The target is the cold shock-like protein CspA, a member of a family of small proteins that bind single-stranded nucleic acids. The site is a sheet face with exposed aromatic side chains, bordered by lysine-rich loops.

Target sequence: MFKGKVKWFNFQKGYGFITPEDGSKDVFVHRSAVEKAGLSQLSEGQDVSFEKSNNKGKTSAVNLKVE

Starting minibinder, 94 residues: SMLKKKILKSLKKLFSLVKKMKKAAKKPNKDIESLAGTVEDLLEVAENSEDTEEENEENAENLEIIFDLAEYTIKKNLPGFQKEFDKIVKEFFQ

Predicted starting complex, target first:
Amino acid sequence: MFKGKVKWFNFQKGYGFITPEDGSKDVFVHRSAVEKAGLSQLSEGQDVSFEKSNNKGKTSAVNLKVE
Amino acid sequence: SMLKKKILKSLKKLFSLVKKMKKAAKKPNKDIESLAGTVEDLLEVAENSEDTEEENEENAENLEIIFDLAEYTIKKNLPGFQKEFDKIVKEFFQ
Repeated sequence: MFKGKVKWFNFQKGYGFITPEDGSKDVFVHRSAVEKAGLSQLSEGQDVSFEKSNNKGKTSAVNLKVE
Repeated sequence: SMLKKKILKSLKKLFSLVKKMKKAAKKPNKDIESLAGTVEDLLEVAENSEDTEEENEENAENLEIIFDLAEYTIKKNLPGFQKEFDKIVKEFFQ
């Protein structure tokens, strides 16, 4: 379980990035993960918790929750 | 393939640009450090990828996403690097 803030999210492009609070590099988040969390949007600066999923070397945020 | 070579060439140029950005930043900058790590990771993945249509298309998609992160980082922190960045992007899409 990681916590962070939404750096930016572009709904039209379908992705964005989260800045983890632990200082690690920004984590990619796809619109599908936002929708699976039951969210209609992610706003810049929004506090979130998430897990990291690695698929073919690409690390993405999954299991998002707004805090 | 030509696509794999373009991906690697563009990533190497972007990595070099980000190293210049790190030197130009007078103090540690989280956005620049995050971009550097992300570019380095994709470069490593792409260097070790098989030269297949599936792998090359995935790496190209990830590179375009990283171009968006780089543009955000440049505009916010070091807009003087915009011209050099734009050249890298243009060359990739040629």

All structures and binding effects here are computed estimates that experiments would have to confirm. At the start, binder helix 3 lay across target Trp8, Tyr15, Phe17 and Phe28, while helix 2 ran beside target Lys25 and Asp26. Each trial was built on, and compared with, the best design so far, which I'll call the reference.

Trial 1 made Ile66Tyr and Lys75Arg in helix 3, where neither original residue had a steady target contact. With both in place, the binder was predicted to outbind the start by a wide margin, and it became the reference. Tyr66 settled against target Phe17 and Lys58, and binder Val45 reached target Lys56. Arg75 found no partner, so the added ring is the likelier cause, although it was not tested alone.

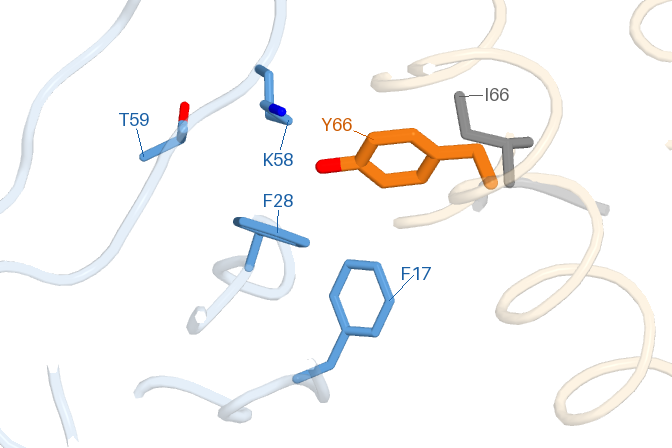
Ile66Tyr beside target Phe17, Phe28, Lys58 and Thr59, with the old side chain gray, the new one orange and target residues blue. In every panel, a dashed line is a polar contact in that particular model; the discussion ignores those that don't recur across predictions.

Trial 2 made Thr38Ile in helix 2, where threonine only grazed target Lys25 and Gly57. What followed for modelled binding was essentially no net effect, so the reference stayed. Isoleucine leaned on Lys25, apparently too small a gain to matter.

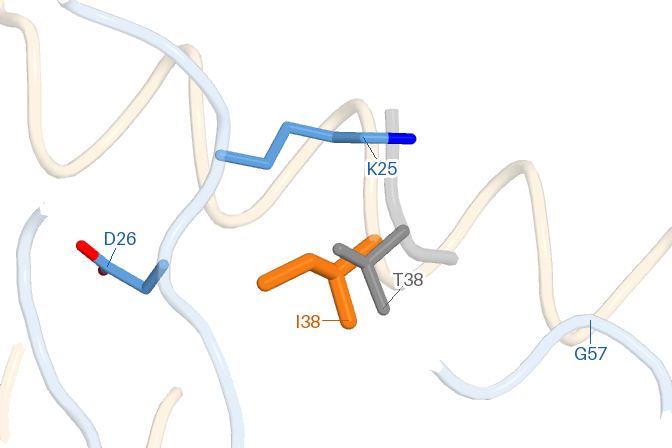
Thr38Ile with target Lys25, Asp26 and Gly57.

Trial 3 combined Ile65Tyr and Tyr66Gln in helix 3. Ile65 had nestled among target Tyr15, Phe17 and Phe28, and Tyr66 against Phe17 and Lys58. Adding the pair was expected to make binding far weaker, and it was dropped. The binder could no longer be placed reliably. Crowding at 65 or loss of the ring at 66 could each be responsible.

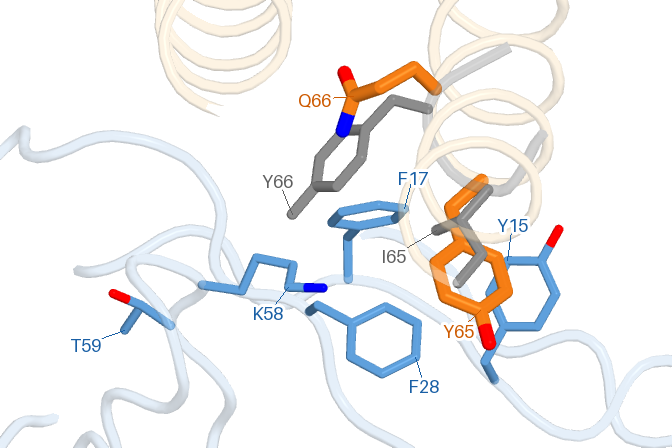
Ile65Tyr and Tyr66Gln with target Tyr15, Phe17, Phe28 and Lys58.

Trial 4 paired Ser34Trp in helix 2 with Tyr72Arg in helix 3. The serine had hydrogen-bonded to target Asp26, and the tyrosine had rested on target Lys7 and Trp8. With these in place, the binder was predicted to fall far short of the reference. Its position on the target became uncertain. Tryptophan may be too large for the serine's space, and arginine would bring positive charge toward Lys7, but the effects cannot be separated.

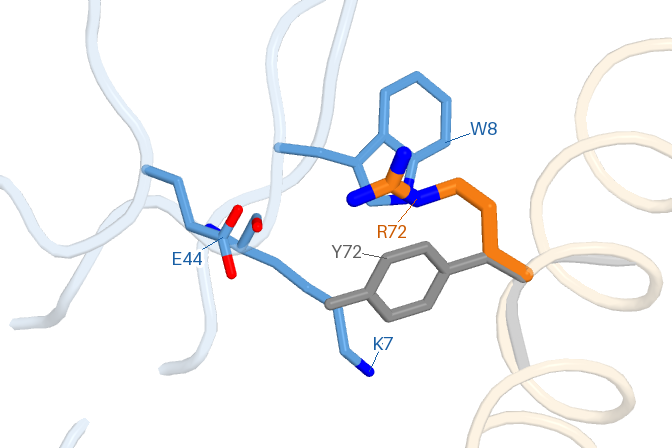
Tyr72Arg, with the variant laid onto the earlier design's pose, near target Lys7, Trp8 and Glu44.

Trial 5 made Ile65Met and Asp68Met in helix 3. Ile65 sat on the aromatic patch, while Asp68 touched target Trp8, formed a salt bridge with Lys13 and hydrogen-bonded to Tyr15. The computed result was a large impairment, with no dependable binding geometry, and neither mutation was kept. Methionine cannot reproduce aspartate's polar bonds, and at 65 it may fit less snugly than branched isoleucine.

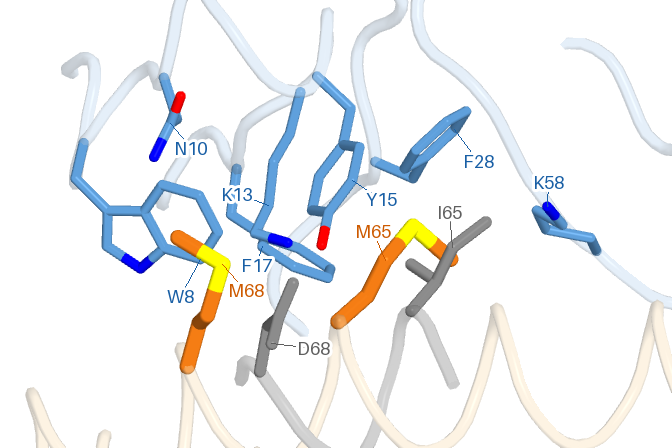
Ile65Met and Asp68Met with target Trp8, Lys13, Tyr15, Phe17 and Phe28.

Trial 6 made Lys30Arg in helix 2, where lysine had no lasting contact with the target. This was expected to make binding tighter, and the variant became the reference. Arg30 lay against target Thr19, hydrogen-bonded to the Ser24 backbone and formed a salt bridge with Asp26. Its broad guanidinium group can serve several partners at once, which probably outweighed the nearby positive charge of target Lys7 and some lost packing at Lys56 and Lys58.

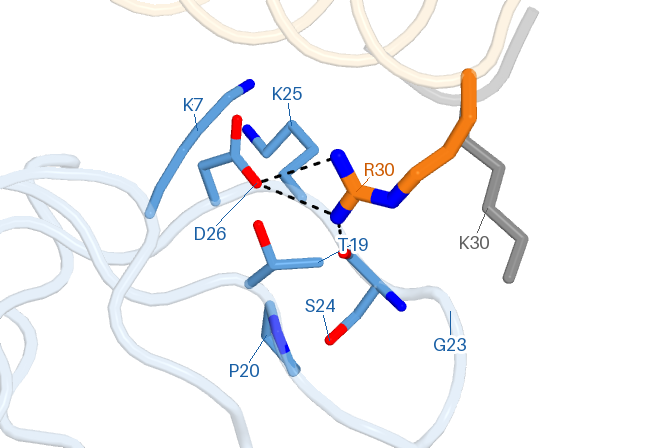
Lys30Arg with target Lys7, Thr19, Ser24 and Asp26.

Trial 7 made Ile74Val, at a helix 3 position with no steady target partner. With valine in place, the binder was predicted to outbind the reference, and replaced it. Val74 made no contact either. Elsewhere, binder Leu42 met target Gly57, and binder Val45 and Glu58 regained their packing against target Lys56, while binder Ser34 lost a hydrogen bond to target Asp26. The helices may have settled differently, but the contacts do not show how valine would cause that.

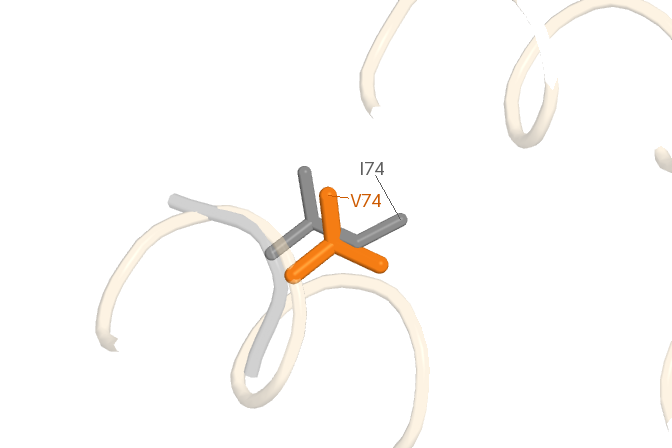
Ile74Val, with no target residue close enough to be drawn.

Trial 8 combined Arg30Pro and Asp41Leu in helix 2. Arg30 had engaged target Thr19, Ser24 and Asp26, and Asp41 had a salt bridge to target Lys25. Modelled binding was impaired, and the reference stood. Pro30 made no steady contact, and Leu41 touched target Gly57 instead. Losing the salt bridges is a plausible cause, though the share of each mutation is unknown.

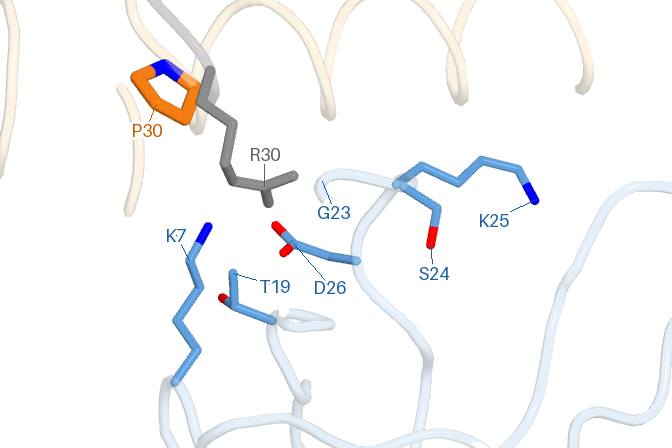
Arg30Pro with target Lys7, Thr19, Ser24 and Asp26.

Trial 9 made Leu42Ser in helix 2 and Glu58Gln in helix 3. Leu42 had touched target Gly57, while Glu58 had a hydrogen bond to target Asn55 and a salt bridge to Lys56. Adding both was expected to leave binding about the same, and they were not kept. Neither new residue held the target, although binder Ser34 recovered its bond to target Asp26. These particular loop contacts therefore looked dispensable.

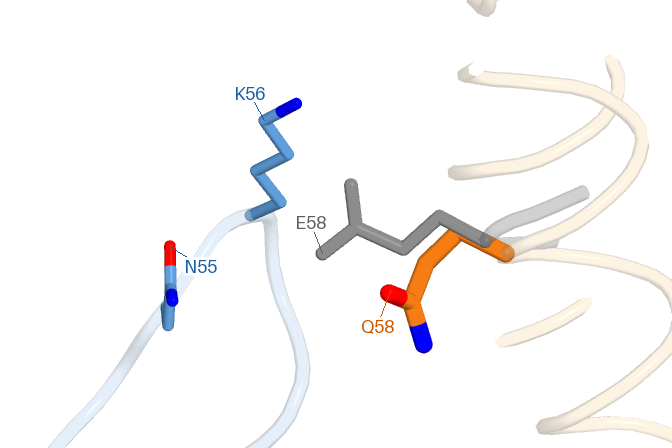
Glu58Gln with target Asn55 and Lys56.

Trial 10 made Ser34Gln, where serine hydrogen-bonded to the backbone of target Asp26. With glutamine there, the binder was predicted to underperform the reference by a long way. Gln34 bonded instead to the backbone of target Gly23 and Lys25 and pressed against Lys25, while binder Leu42 lost target Gly57. A longer side chain may prop helix 2 away from the target even as it makes new bonds.

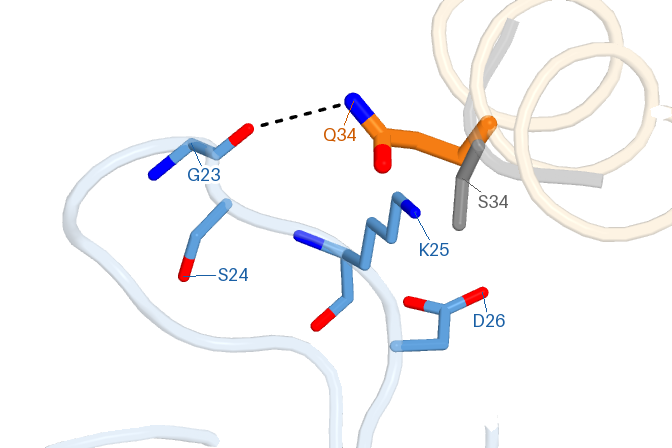
Ser34Gln with target Gly23, Ser24, Lys25 and Asp26.

Trial 11 made Leu42Glu, replacing the leucine that rested on target Gly57. The computed effect was impaired binding, so leucine stayed. Glu42 found no partner, and binder Val45 and Glu55 both let go of target Lys56. Since serine had been tolerated here alongside Glu58Gln, the trouble was probably the added charge on an already acidic binder face, more than the missing leucine.

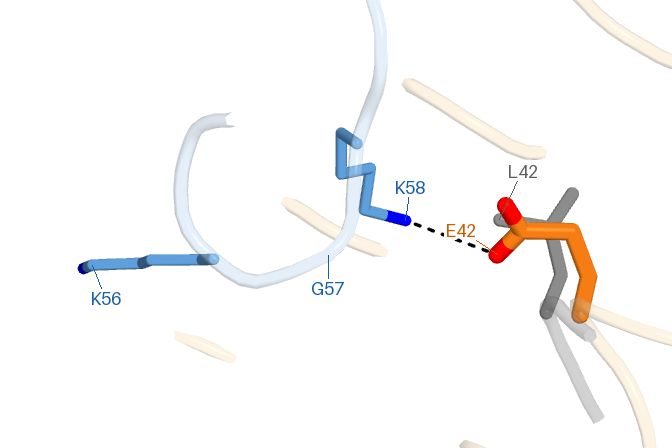
Leu42Glu with target Lys56, Gly57 and Lys58.

Trial 12 paired Glu55Val and Leu69Arg in helix 3. Glu55 had formed a salt bridge with target Lys56, and Leu69 had lain on target Phe17. The pair was expected to make binding far weaker and was discarded. Neither replacement kept a steady contact, the binder shifted, and its Glu58 also lost target Lys56. A charge facing the aromatic patch is a reasonable suspect, but the lost salt bridges could also have contributed.

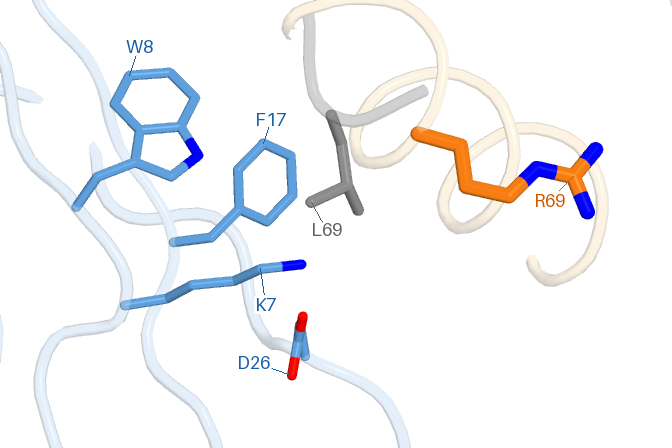
Leu69Arg with target Lys7, Trp8, Phe17 and Asp26.

Trial 13 made Thr38Trp, at the threonine that lightly brushed target Lys25 and Gly57. With tryptophan in place, the binder was predicted to underperform the reference. Trp38 reached target Phe17, Lys25, Asp26, Lys58 and Thr59 and hydrogen-bonded to the Asp26 backbone. However, binder Leu42, Val45 and Glu55 lost their contacts with target Lys56 and Gly57. The large ring may have acted as a wedge where isoleucine had still fitted.

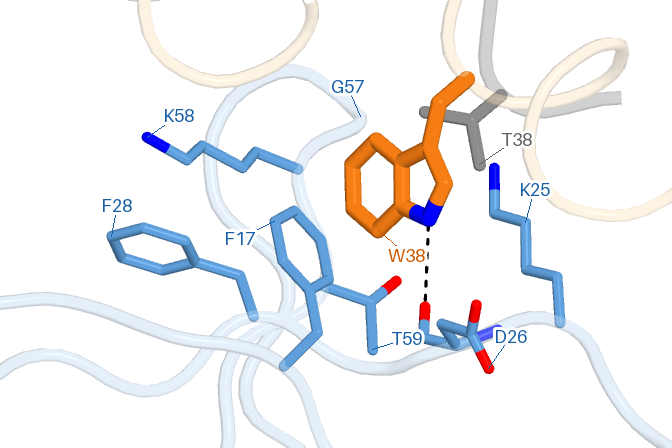
Thr38Trp with target Phe17, Lys25, Asp26, Lys58 and Thr59.

Trial 14 made Asp31Tyr and Asp41Gln in helix 2, where the aspartates had salt bridges to target Lys7 and Lys25 respectively. What followed was a large loss of modelled binding, and both were left behind. Tyr31 still touched Lys7, and Gln41 hydrogen-bonded to Lys25 and met target Gly57, but binder Arg30 lost target Thr19 and Ser24. Neutral contacts seemed poor substitutes for charge pairs, at least when both were replaced together.

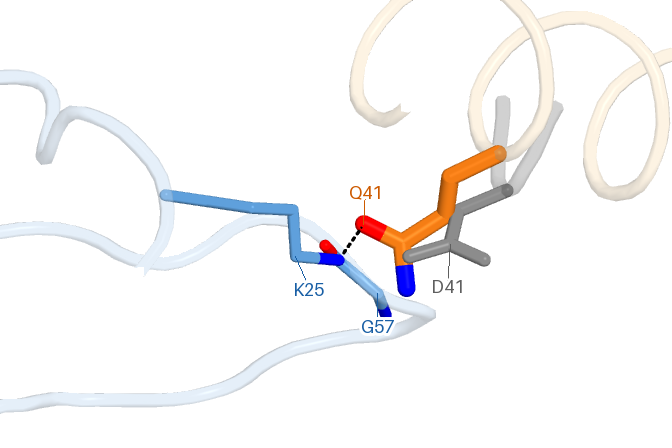
Asp41Gln with target Lys25 and Gly57.

Trial 15 made Tyr72Leu, removing the ring that spanned target Lys7 and Trp8. This was expected to make binding weaker, so tyrosine stayed. Leu72 retained only Trp8, while binder Leu69 picked up Lys7. A flat aromatic ring probably covers this end of the site better than a shorter aliphatic chain.

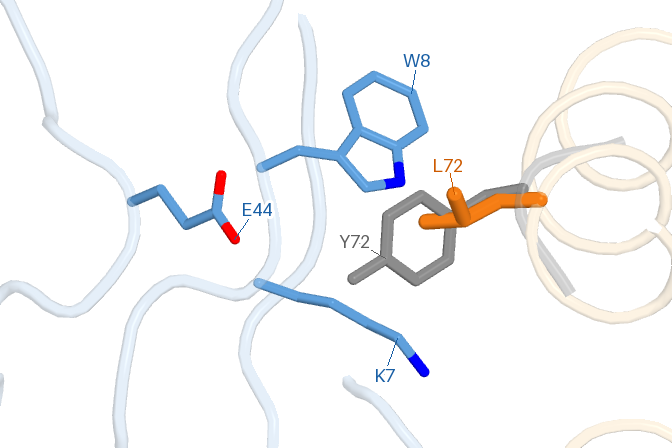
Tyr72Leu with target Lys7, Trp8 and Glu44.

Trial 16 made Ile65Phe, where isoleucine touched target Tyr15, Phe17 and Phe28. With phenylalanine in place, the binder was predicted to roughly match the reference, which was retained. Phe65 kept Tyr15 and Phe28 and exchanged Phe17 for target Lys58, apparently an even trade. A ring could thus fit here, so bulk alone is unlikely to explain trial 3.

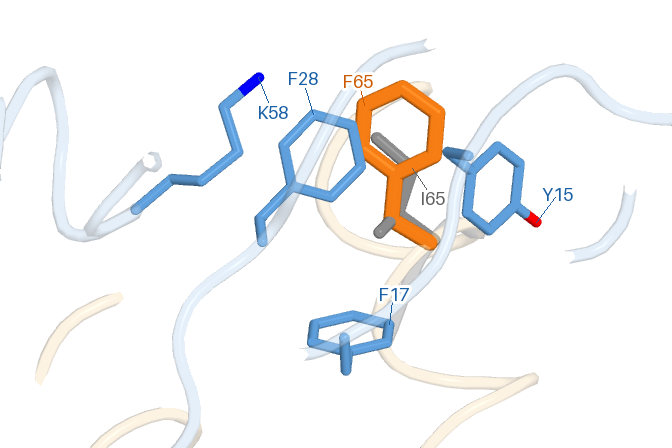
Ile65Phe with target Tyr15, Phe17, Phe28 and Lys58.

Trial 17 made Arg30Met, replacing the arginine that reached target Thr19, Ser24 and Asp26. The computed consequence was impaired binding, and arginine stayed. Met30 merely rested against target Gly23. As lysine had also done less well, arginine's advantage probably lay in its hydrogen-bonding geometry, beyond length or charge alone.

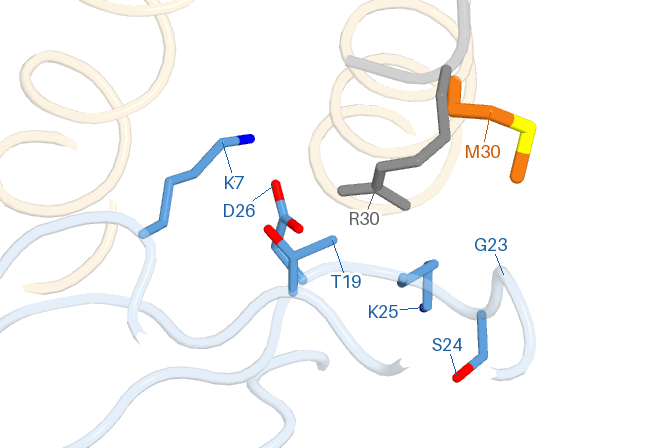
Arg30Met with target Thr19, Gly23, Ser24 and Asp26.

The best design overall was the one from trial 7, carrying Lys30Arg, Ile66Tyr, Ile74Val and Lys75Arg. It was predicted to bind far better than the start, with a confidently modelled interface.

Final sequence: SMLKKKILKSLKKLFSLVKKMKKAAKKPNRDIESLAGTVEDLLEVAENSEDTEEENEENAENLEIYFDLAEYTVRKNLPGFQKEFDKIVKEFFQ

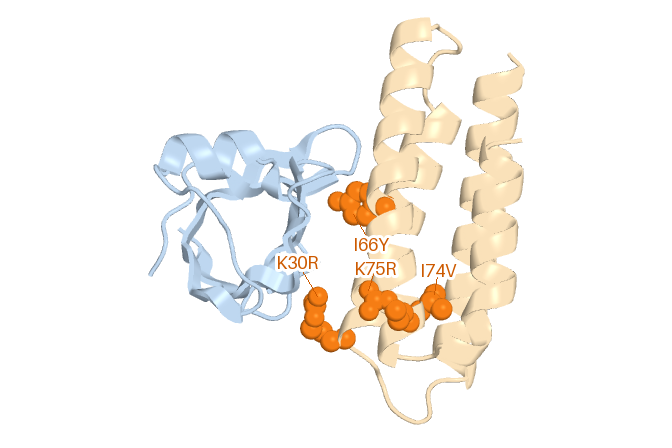
The whole final complex, with the target pale blue, the binder pale orange and the side chains that differ from the start as orange spheres.

For this target, the predictions favor a binder that covers the aromatic face with nonpolar and aromatic side chains. On helix 3, that means isoleucine or phenylalanine at 65, tyrosine at 66 and leucine at 69 over target Phe17, and tyrosine at 72 against target Lys7 and Trp8. Around that core, they favor arginine at binder position 30 to reach target Asp26, and aspartates at 31, 41 and 68 facing target Lys7, Lys25 and Lys13. The evidence for those aspartates, and for positions 66 and 69, comes only from paired mutations. Away from the interface, valine was preferred to isoleucine at 74.

The predictions also favor keeping helix 2 compact where it meets the target, with serine at 34 and threonine or isoleucine at 38, while binder positions 42 and 58 allow some neutral polar substitution. The things to avoid are long side chains at 34, tryptophan at 38, glutamate at 42 and, more tentatively, arginine over the aromatic face.